The target is 7,8-dihydroneopterin aldolase from Bacteroidota.

Target sequence: MFTIQLNKMFFYAYHGVHKEETIVGTNFEVSVSISFDANKRVEKLSDTINYVSVYEIVKLKFATPEKLLETLAQNIAAAIYLIDNRINNIKISIAKLNAPIVNFVGEIGVTFEENY

Starting minibinder sequence: NHMTQAEKNRLLGLKIARVFLLQAANQLKKHPGASEAEKVKIATDLVLNRLEQAGPRAKTKNDRKAVAVAADKINRLIADPKALIDEVERVGQ

Backbone model:
Amino acid sequence: MFTIQLNKMFFYAYHGVHKEETIVGTNFEVSVSISFDANKRVEKLSDTINYVSVYEIVKLKFATPEKLLETLAQNIAAAIYLIDNRINNIKISIAKLNAPIVNFVGEIGVTFEENY
Amino acid sequence: NHMTQAEKNRLLGLKIARVFLLQAANQLKKHPGASEAEKVKIATDLVLNRLEQAGPRAKTKNDRKAVAVAADKINRLIADPKALIDEVERVGQ
């Protein structure tokens, strides 16, 4: 079993429940881990998961604002799962950087995991 | 709520400006050794960048009016760098 990791992807996006967040964006950090069963020795690109396609899915989903990061994570996972039936686990971590919270130094985020 | 649409637009515009100022405050915290001139540059660059990105996001007439309120507040602060830093630090507390 292999795990493909796309770590520390940064997107400027407009996710949030408050109206001002849909107008004023912030940076998000996204990490994705995809586990799959190759069923053989991996020697060619077709023997593994296409991580360029995974990146493009994440990029596309971040371009569509969502109110909840939980919803965004679920939508990303669903879209990634459709690219290859060898996938058996997806983990997604999303952090909202520079959240507009008074006296808050840190990140707010979600982690979503699903087995298939 | 009995607020007029103009009052709603002003409130949203002030909330937008506050988000810019909070983001600037958080950015300054990442540069604790910054000089006053460096703080002014960091804060000014960030709030101007955010204001520029907010314009295309304002899809309705009311959203555009709110962004105009935010723009007026930010531009007044940028014209007075001490006032900008004071307000950024006040909002970030």
């Amino acid at each position: 079993m292999f795990t493909i990791q796309l770590n520390k992807m940064f997107f400027y996006a407009y996710h949030g429940v408050h109206k001002e967040e849909t107008i004023v964006g912030t940076n998000f950090e996204v990490s994705v881990s995809i586990s799959f069963d190759a069923n053989k020795r991996v020697e060619k690109l077709s023997d593994t998961i296409n991580y360029v396609s995974v990146y493009e899915i994440v990029k596309l989903k971040f371009a569509t604002p969502e109110k909840l990061l939980e919803t965004l994570a679920q939508n990303i996972a669903a879209a990634i799962y459709l690219i290859d039936n060898r996938i058996n686990n997806i983990k997604i971590s999303i952090a909202k950087l520079n959240a507009p919270i008074v006296n808050f130094v840190g990140e707010i985020g979600v982690t979503f995991e699903e087995n298939y | 709520n009995h607020m007029t649409q103009a009052e709603k637009n002003r409130l949203l515009g002030l909330k937008i400006a506050r988000v810019f100022l909070l983001q600037a405050a958080n950015q300054l915290k990442k540069h604790p050794g910054a000089s006053e001139a460096e703080k002014v540059k960091i804060a000014t660059d960030l709030v101007l960048n955010r204001l520029e990105q907010a314009g295309p996001r304002a899809k309705t007439k009311n959203d555009r009016k709110a962004v105009a309120v935010a723009a007026d507040k930010i531009n007044r602060l940028i014209a007075d760098p001490k006032a900008l830093i004071d307000e950024v630090e006040r909002v970030g507390q």

All structures and binding effects described here are computed, and none has been measured.

The first variant carries the replacement L22W in helix 1 of the binder, where leucine rests against the target's P100. With tryptophan in place, the binder is predicted to hold the target about as before. The indole reaches the target's N98 and A99 as well as P100, but covering more of this loop brings no evident benefit, and L22 stays.

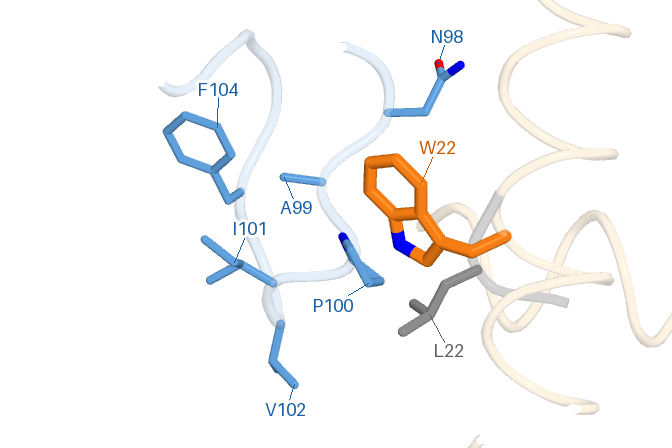
L22W beside target residues N98, A99 and P100, with the old side chain in gray, the new one in orange and the target's residues in blue. These views use one predicted model apiece and draw its polar contacts as dashes; a bond that most other predictions lack is treated as absent in the text.

The next variant combines L12N, I16M and L22V in helix 1. The binder's L12 lies against the target's K19 and E20, I16 against E20, I23 and V24, and L22 against P100. Together the replacements compromise predicted affinity and are set aside. The variant cannot be placed reliably on the target, so its contacts are unknown. Reshaping this nonpolar face may spoil its fit, but no single replacement can be blamed.

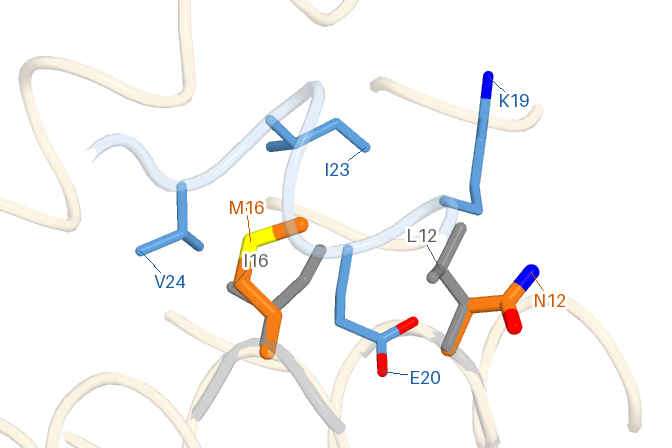
I16M and L12N, with the variant laid onto the earlier design's pose near target residues K19, E20, I23 and V24.

Q93S shortens the binder's C-terminal residue, which only grazes the target's N103. After the replacement, predicted affinity is about the same. Serine is just as marginal a neighbor of N103, which suggests that neither side chain contributes much. The starting design is kept.

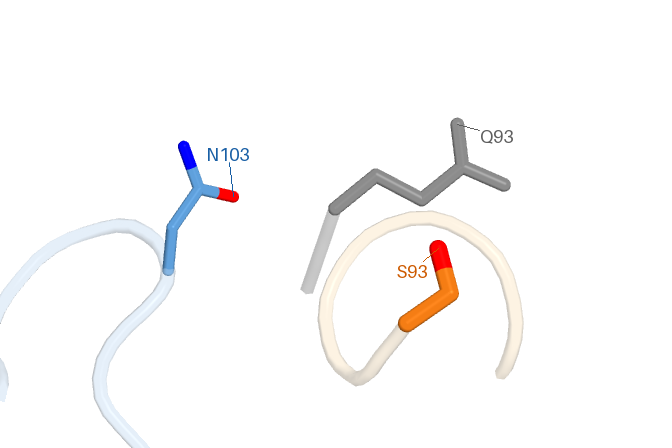
Q93S next to the target's N103.

In helix 2, Q53H replaces a glutamine that lies against the target's Y12 and hydrogen-bonds to it. The binder bearing Q53H is predicted to engage the target far more tightly than the starting design, and it becomes the best design so far. Histidine still leans on Y12, and although the hydrogen bond to that residue is gone, its backbone bonds to the target's Y14. Helix 1 gains hydrogen bonds to the target's backbone too, from Q23 to N98 and from N26 to I101 and F104, while the binder's D63 leaves the target's I23. A flat ring beside the tyrosine may seat the whole binder more favorably.

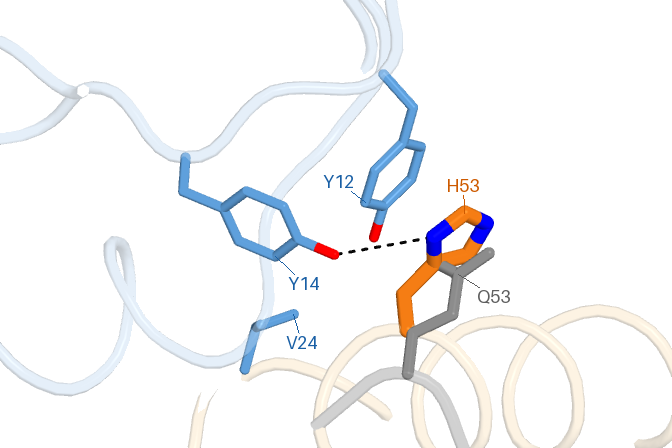
Q53H with target residues Y12, Y14 and V24.

R57L, farther along helix 2, replaces an arginine that lies across the target's Y14 and I23 and hydrogen-bonds to the backbone of T22. Predicted affinity is compromised, so R57 stays. Leucine retains only the Y14 contact, and the binder's L22 and K30 lose touch with the target's I101 and V105, respectively. A branched side chain with no hydrogen-bond donor may sit awkwardly here and shift the binder.

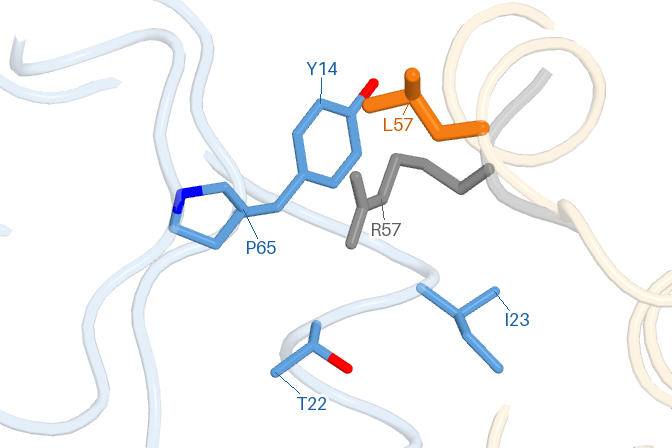
R57L with target residues Y14, T22 and I23.

R64K exchanges one positive residue for another at a helix 3 position that has no persistent contact with the target. The variant is expected to bind on par with the best design so far. Lysine finds no lasting partner either, which probably explains the indifference, and the replacement is not kept.

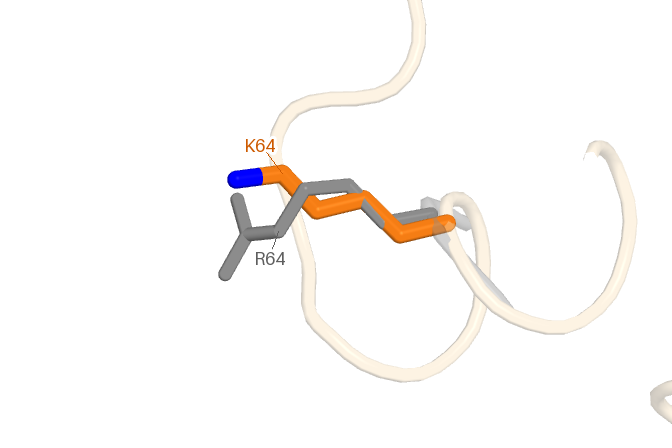
R64K on the binder, with no target residue near enough to be drawn.

K29G removes a helix 1 side chain that hydrogen-bonds to the target's N103 and rests on V105. Once it is gone, the binder is predicted to bind far more tightly, and K29G is carried forward with Q53H. Glycine only brushes V105, but the binder's N26 now lies against the target's N98 and hydrogen-bonds both to it and to the backbone of G106. In exchange, the binder's Q23 loses its bonds to N98, and L22 its contact with the target's I101. Glycine usually destabilizes a helix, yet here the vacated space plausibly lets the target loop settle around N26.

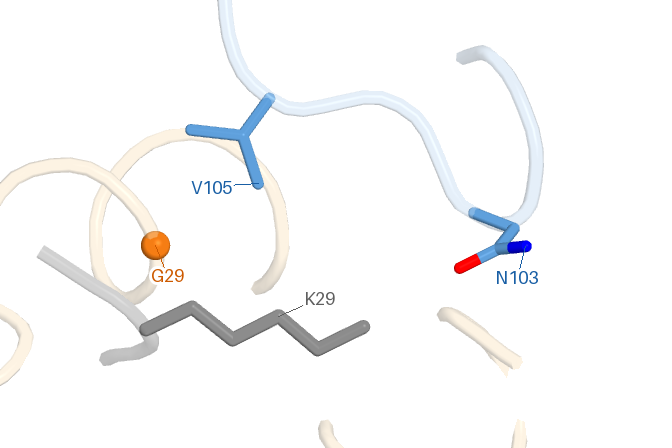
K29G beside target residues N103 and V105.

N26D turns that asparagine, with its hydrogen bonds to the target's N98 and the backbone of F104 and G106, into an aspartate. The replacement sharply reduces predicted affinity and is dropped. Aspartate keeps the N98 interactions but neither backbone bond, and the binder's L22, Q27 and K30 lose contacts with the same loop. The likely reason is that an amide can donate hydrogen bonds to backbone carbonyls, whereas a carboxylate of almost the same shape cannot.

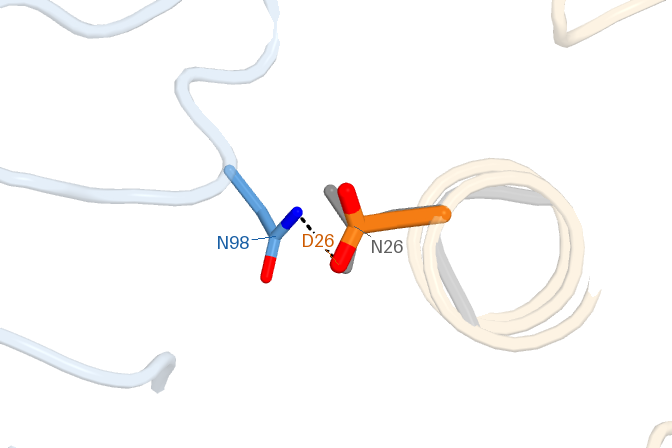
N26D beside the target's N98, with the old binder laid onto the new pose.

L22F, Q27N and N49H come together. The binder's L22 sits on the target's P100 and V102, Q27 hydrogen-bonds to N98, and N49 skims Y12. After these replacements, computed affinity is much lower, and none is retained. F22 keeps the leucine's partners and H49 settles against Y12, but the binder's N27 scarcely reaches N98, and its R50 loses a hydrogen bond to the target's T26. The missing polar links may outweigh the added packing, although the three effects cannot be separated.

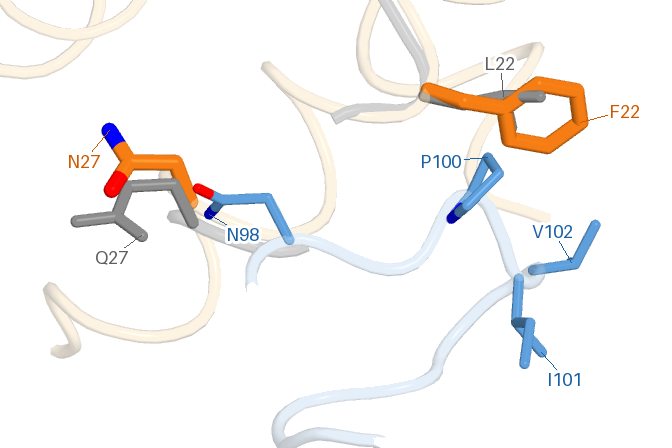
L22F and Q27N with target residues N98, P100 and V102.

Another variant joins I16V, V19I and R50K. The binder's I16 touches the target's E20, I23 and V24, and V19 touches E20, V24 and P100. Its R50 lies on the target's Y12 and V24 and hydrogen-bonds to Y12, T26 and N98. This binder is modelled as engaging the target far less tightly than the best design so far, which stands. V16 and I19 keep the old partners, with I19 adding the target's E21, but K50 holds only the bond to T26. Lysine lacks arginine's broad, flat array of donors, a plausible cause that this combination does not isolate.

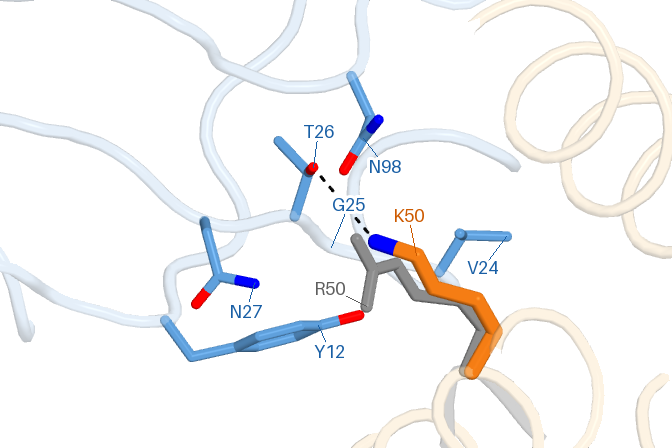
R50K among target residues Y12, V24, T26 and N98.

L12V, G92T and Q93L alter both ends of the binder. L12 rests on the target's K19 and E20, G92 makes a backbone-to-backbone hydrogen bond with N103, and Q93 grazes V102 and N103. Affinity is predicted to suffer, and the variant is set aside. T92 still bonds to N103 through its backbone and L93 remains peripheral, but V12 hardly meets E20, and the binder's I16 loses the target's V24. Valine may be too short to maintain the packing at this end of helix 1, though the other replacements could contribute.

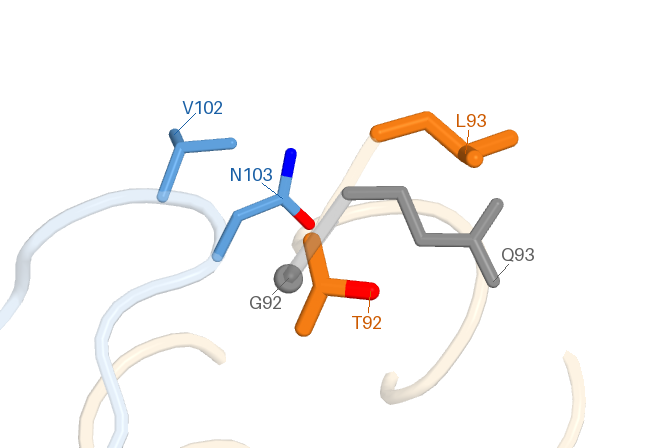
G92T and Q93L beside target residues V102 and N103.

N26Q adds a methylene group to the binder side chain that bonds to the target's N98 and the backbone of F104 and G106. The variant is expected to show much weaker binding than the best design so far, so N26 stays. Glutamine still lies against N98 but trades those hydrogen bonds for one to the backbone of the target's A99. The binder's V19, L22 and Q27 also lose contacts with the loop. Taken with N26D, this suggests that the site needs an amide held at just the reach of asparagine.

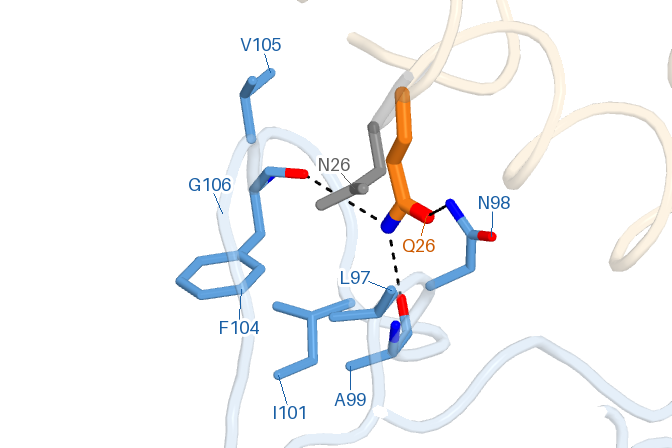
N26Q with target residues N98, A99, F104 and G106.

The next variant carries F20E, D63L and G92E. The binder's F20 touches the target's V24, D63 forms a salt bridge with K19, and G92 bonds to the backbone of N103. With all three in place, the binder is predicted to bind about as before, and they are not adopted. The new glutamate at position 20 still meets V24, while L63 gives up the salt bridge. E92 lies against N103 and adds a hydrogen bond to it. Gains and losses may cancel, or each may be small.

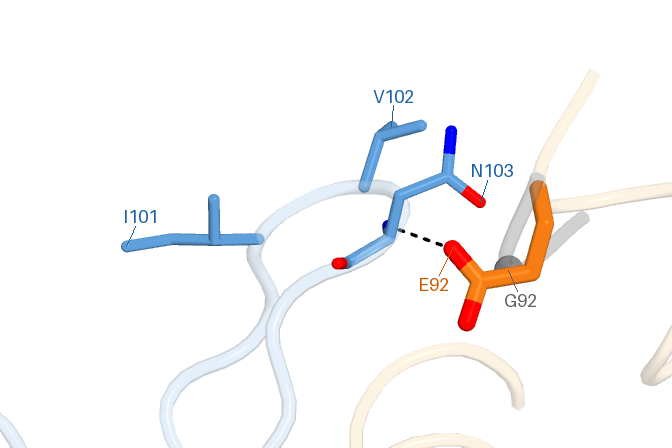
G92E near target residues I101, V102 and N103.

V19W, R50F and R57L are introduced together. The binder's V19 sits among the target's E20, V24 and P100, R50 bonds to Y12, T26 and N98, and R57 spans Y14, T22 and I23. The combination severely compromises predicted affinity and is discarded. W19 reaches the target's H18 and E21 but leaves V24, F50 touches only Y12, and L57 only Y14. The binder's Q23 also loses its bond to the backbone of the target's G25. R57L was already unfavorable alone, and stripping the hydrogen bonds from position 50 probably adds to the cost.

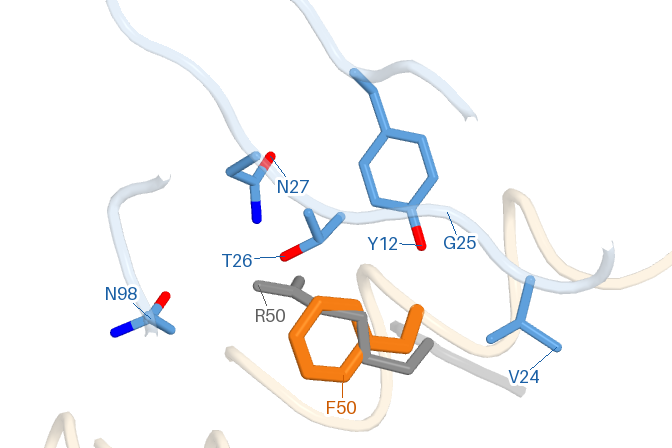
R50F among target residues Y12, V24, T26 and N98.

F20I, A54F and V91M change nonpolar residues on three binder helices. F20 rests on the target's V24, A54 touches I23, and V91 lies at the edge of V102. After these replacements, predicted affinity is higher, and all three join the best design so far. I20 keeps the V24 contact and M91 remains marginal, while F54 covers both I23 and V24. Fuller burial of this hydrophobic pair is a reasonable explanation, but the gain can be assigned only to the set.

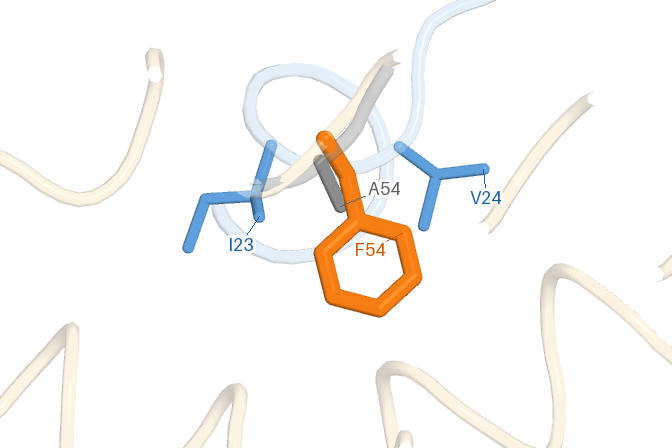
A54F against target residues I23 and V24.

I16N, R57M and D63Y follow. The binder's I16 lies on the target's E20, I23 and V24, R57 on Y14 and I23, and D63 pairs with K19. The binder bearing these replacements is predicted to engage the target far less tightly than the best design so far, which is kept. No dependable bound arrangement emerges, so contacts cannot explain the result. A polar amide facing the hydrophobic pair, together with removal of the charge opposite K19, is one possible cause.

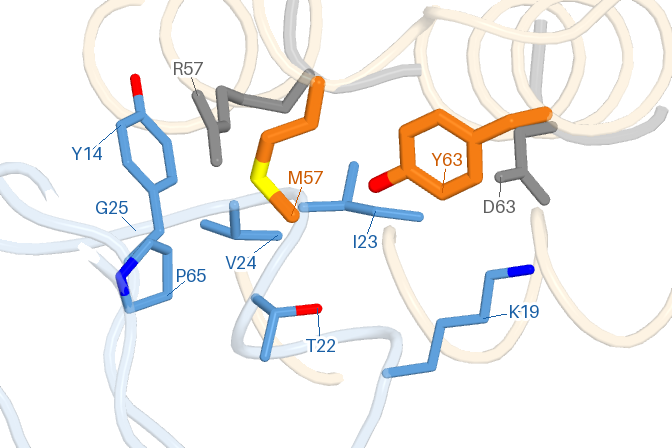
R57M and D63Y, with the variant laid onto the earlier design's pose near target residues Y14, K19 and I23.

K15R replaces a helix 1 lysine that leans on the target's E20. Predicted affinity is essentially unaltered, and K15 stays. Arginine keeps the contact and adds a salt bridge to E20. Such a pair may gain little because both charges must give up favorable interactions with water to form it.

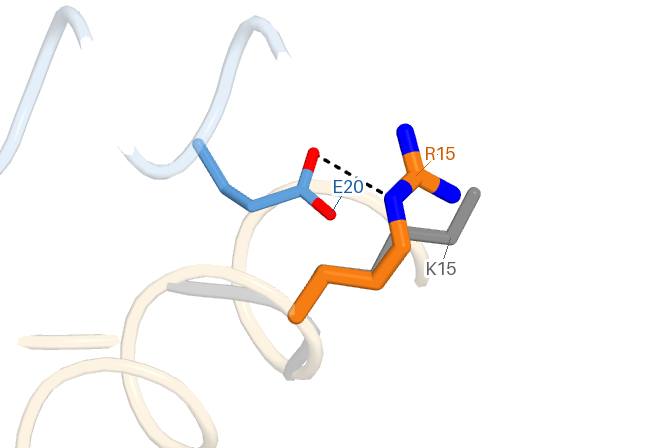
K15R beside the target's E20.

Q27K, R57G and M91V make up another variant. The binder's Q27 hydrogen-bonds to the target's N98, R57 lies on Y14 and I23, and M91 skims V102. Binding is expected to be on par with the best design so far, and the variant is not taken up. All three new residues touch the target only lightly. Elsewhere, the binder's K30 loses its bond to the target's L97, while R50 gains one to Y12 and D63 meets I23. These gains may compensate. Arginine at position 57 thus appears dispensable in this setting, even though leucine served poorly in an earlier one.

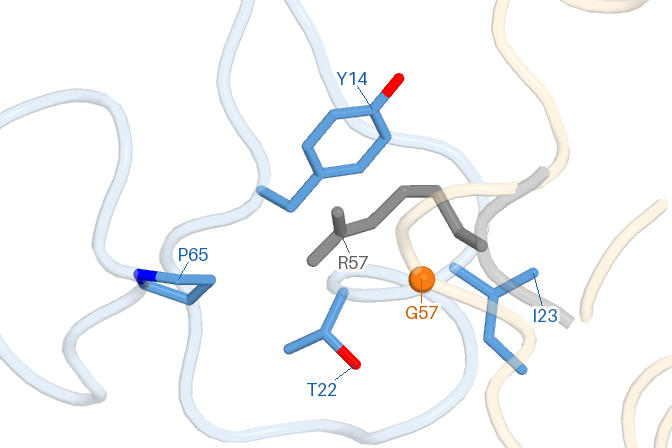
R57G with target residues Y14, T22 and I23.

I20M, K30Q and F54A are also tried together. The binder's I20 touches the target's V24, K30 hydrogen-bonds to the backbone of L97, and F54 covers I23 and V24. With these replacements, the binder is predicted to bind much as before, so the best design so far stands. M20 keeps V24, Q30 loses the L97 bond, and A54 touches only I23, while the backbone of the binder's Q93 gains a bond to the target's N103. This result cautions against crediting F54 alone for the earlier improvement.

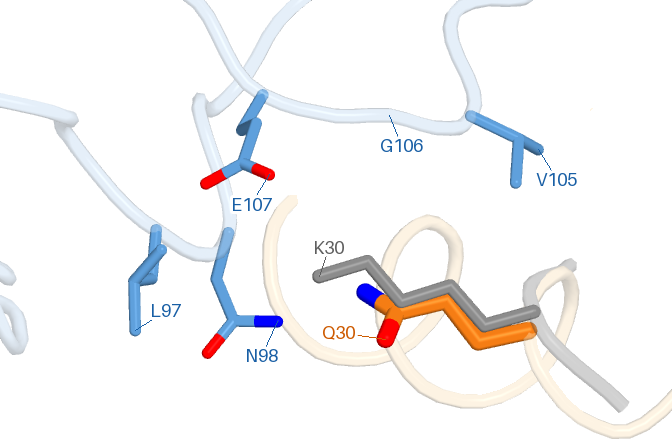
K30Q near target residues L97, N98 and V105.

The best design overall carries F20I, K29G, Q53H, A54F and V91M. It is predicted to bind far more tightly than the starting design, and its interface is modelled with confidence.

Final sequence: NHMTQAEKNRLLGLKIARVILLQAANQLGKHPGASEAEKVKIATDLVLNRLEHFGPRAKTKNDRKAVAVAADKINRLIADPKALIDEVERMGQ

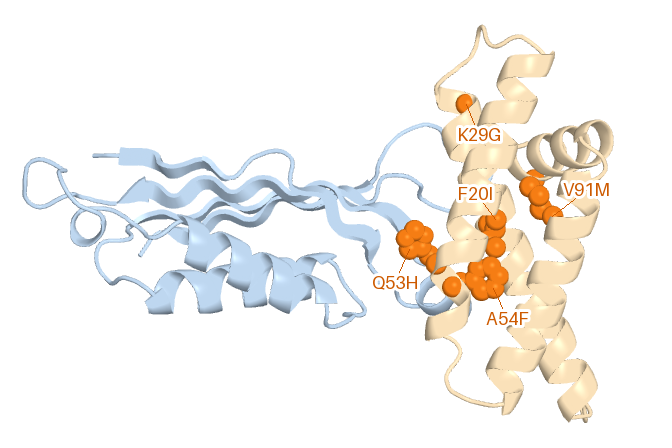
The whole final complex, with the target in pale blue, the binder in pale orange and the side chains that differ from the start as orange spheres.

The predictions favor a binder that fits closely against the target loop from L97 to G106, with asparagine at binder position 26 to bond to the loop's backbone and glycine rather than lysine at 29. Against the target's Y12 and Y14, they favor histidine at 53. Combined replacements give less direct support for arginine at 50, which links the target's T26 and N98, and for nonpolar side chains along the target helix from K19 to V24: leucine at binder position 12, isoleucine at 16 and valine at 19. Isoleucine at 20, phenylalanine at 54 and methionine at 91 are favored as a group, though none appears indispensable.

The predictions argue against changing the charge or length of the binder's N26 and against leucine at 57. More tentatively, they disfavor giving up the hydrogen bonds of R50 or placing shorter or polar residues at 12 and 16. The replacements tried alone at binder positions 15, 22, 64 and 93 make little predicted difference, even where they add a salt bridge or a broader contact.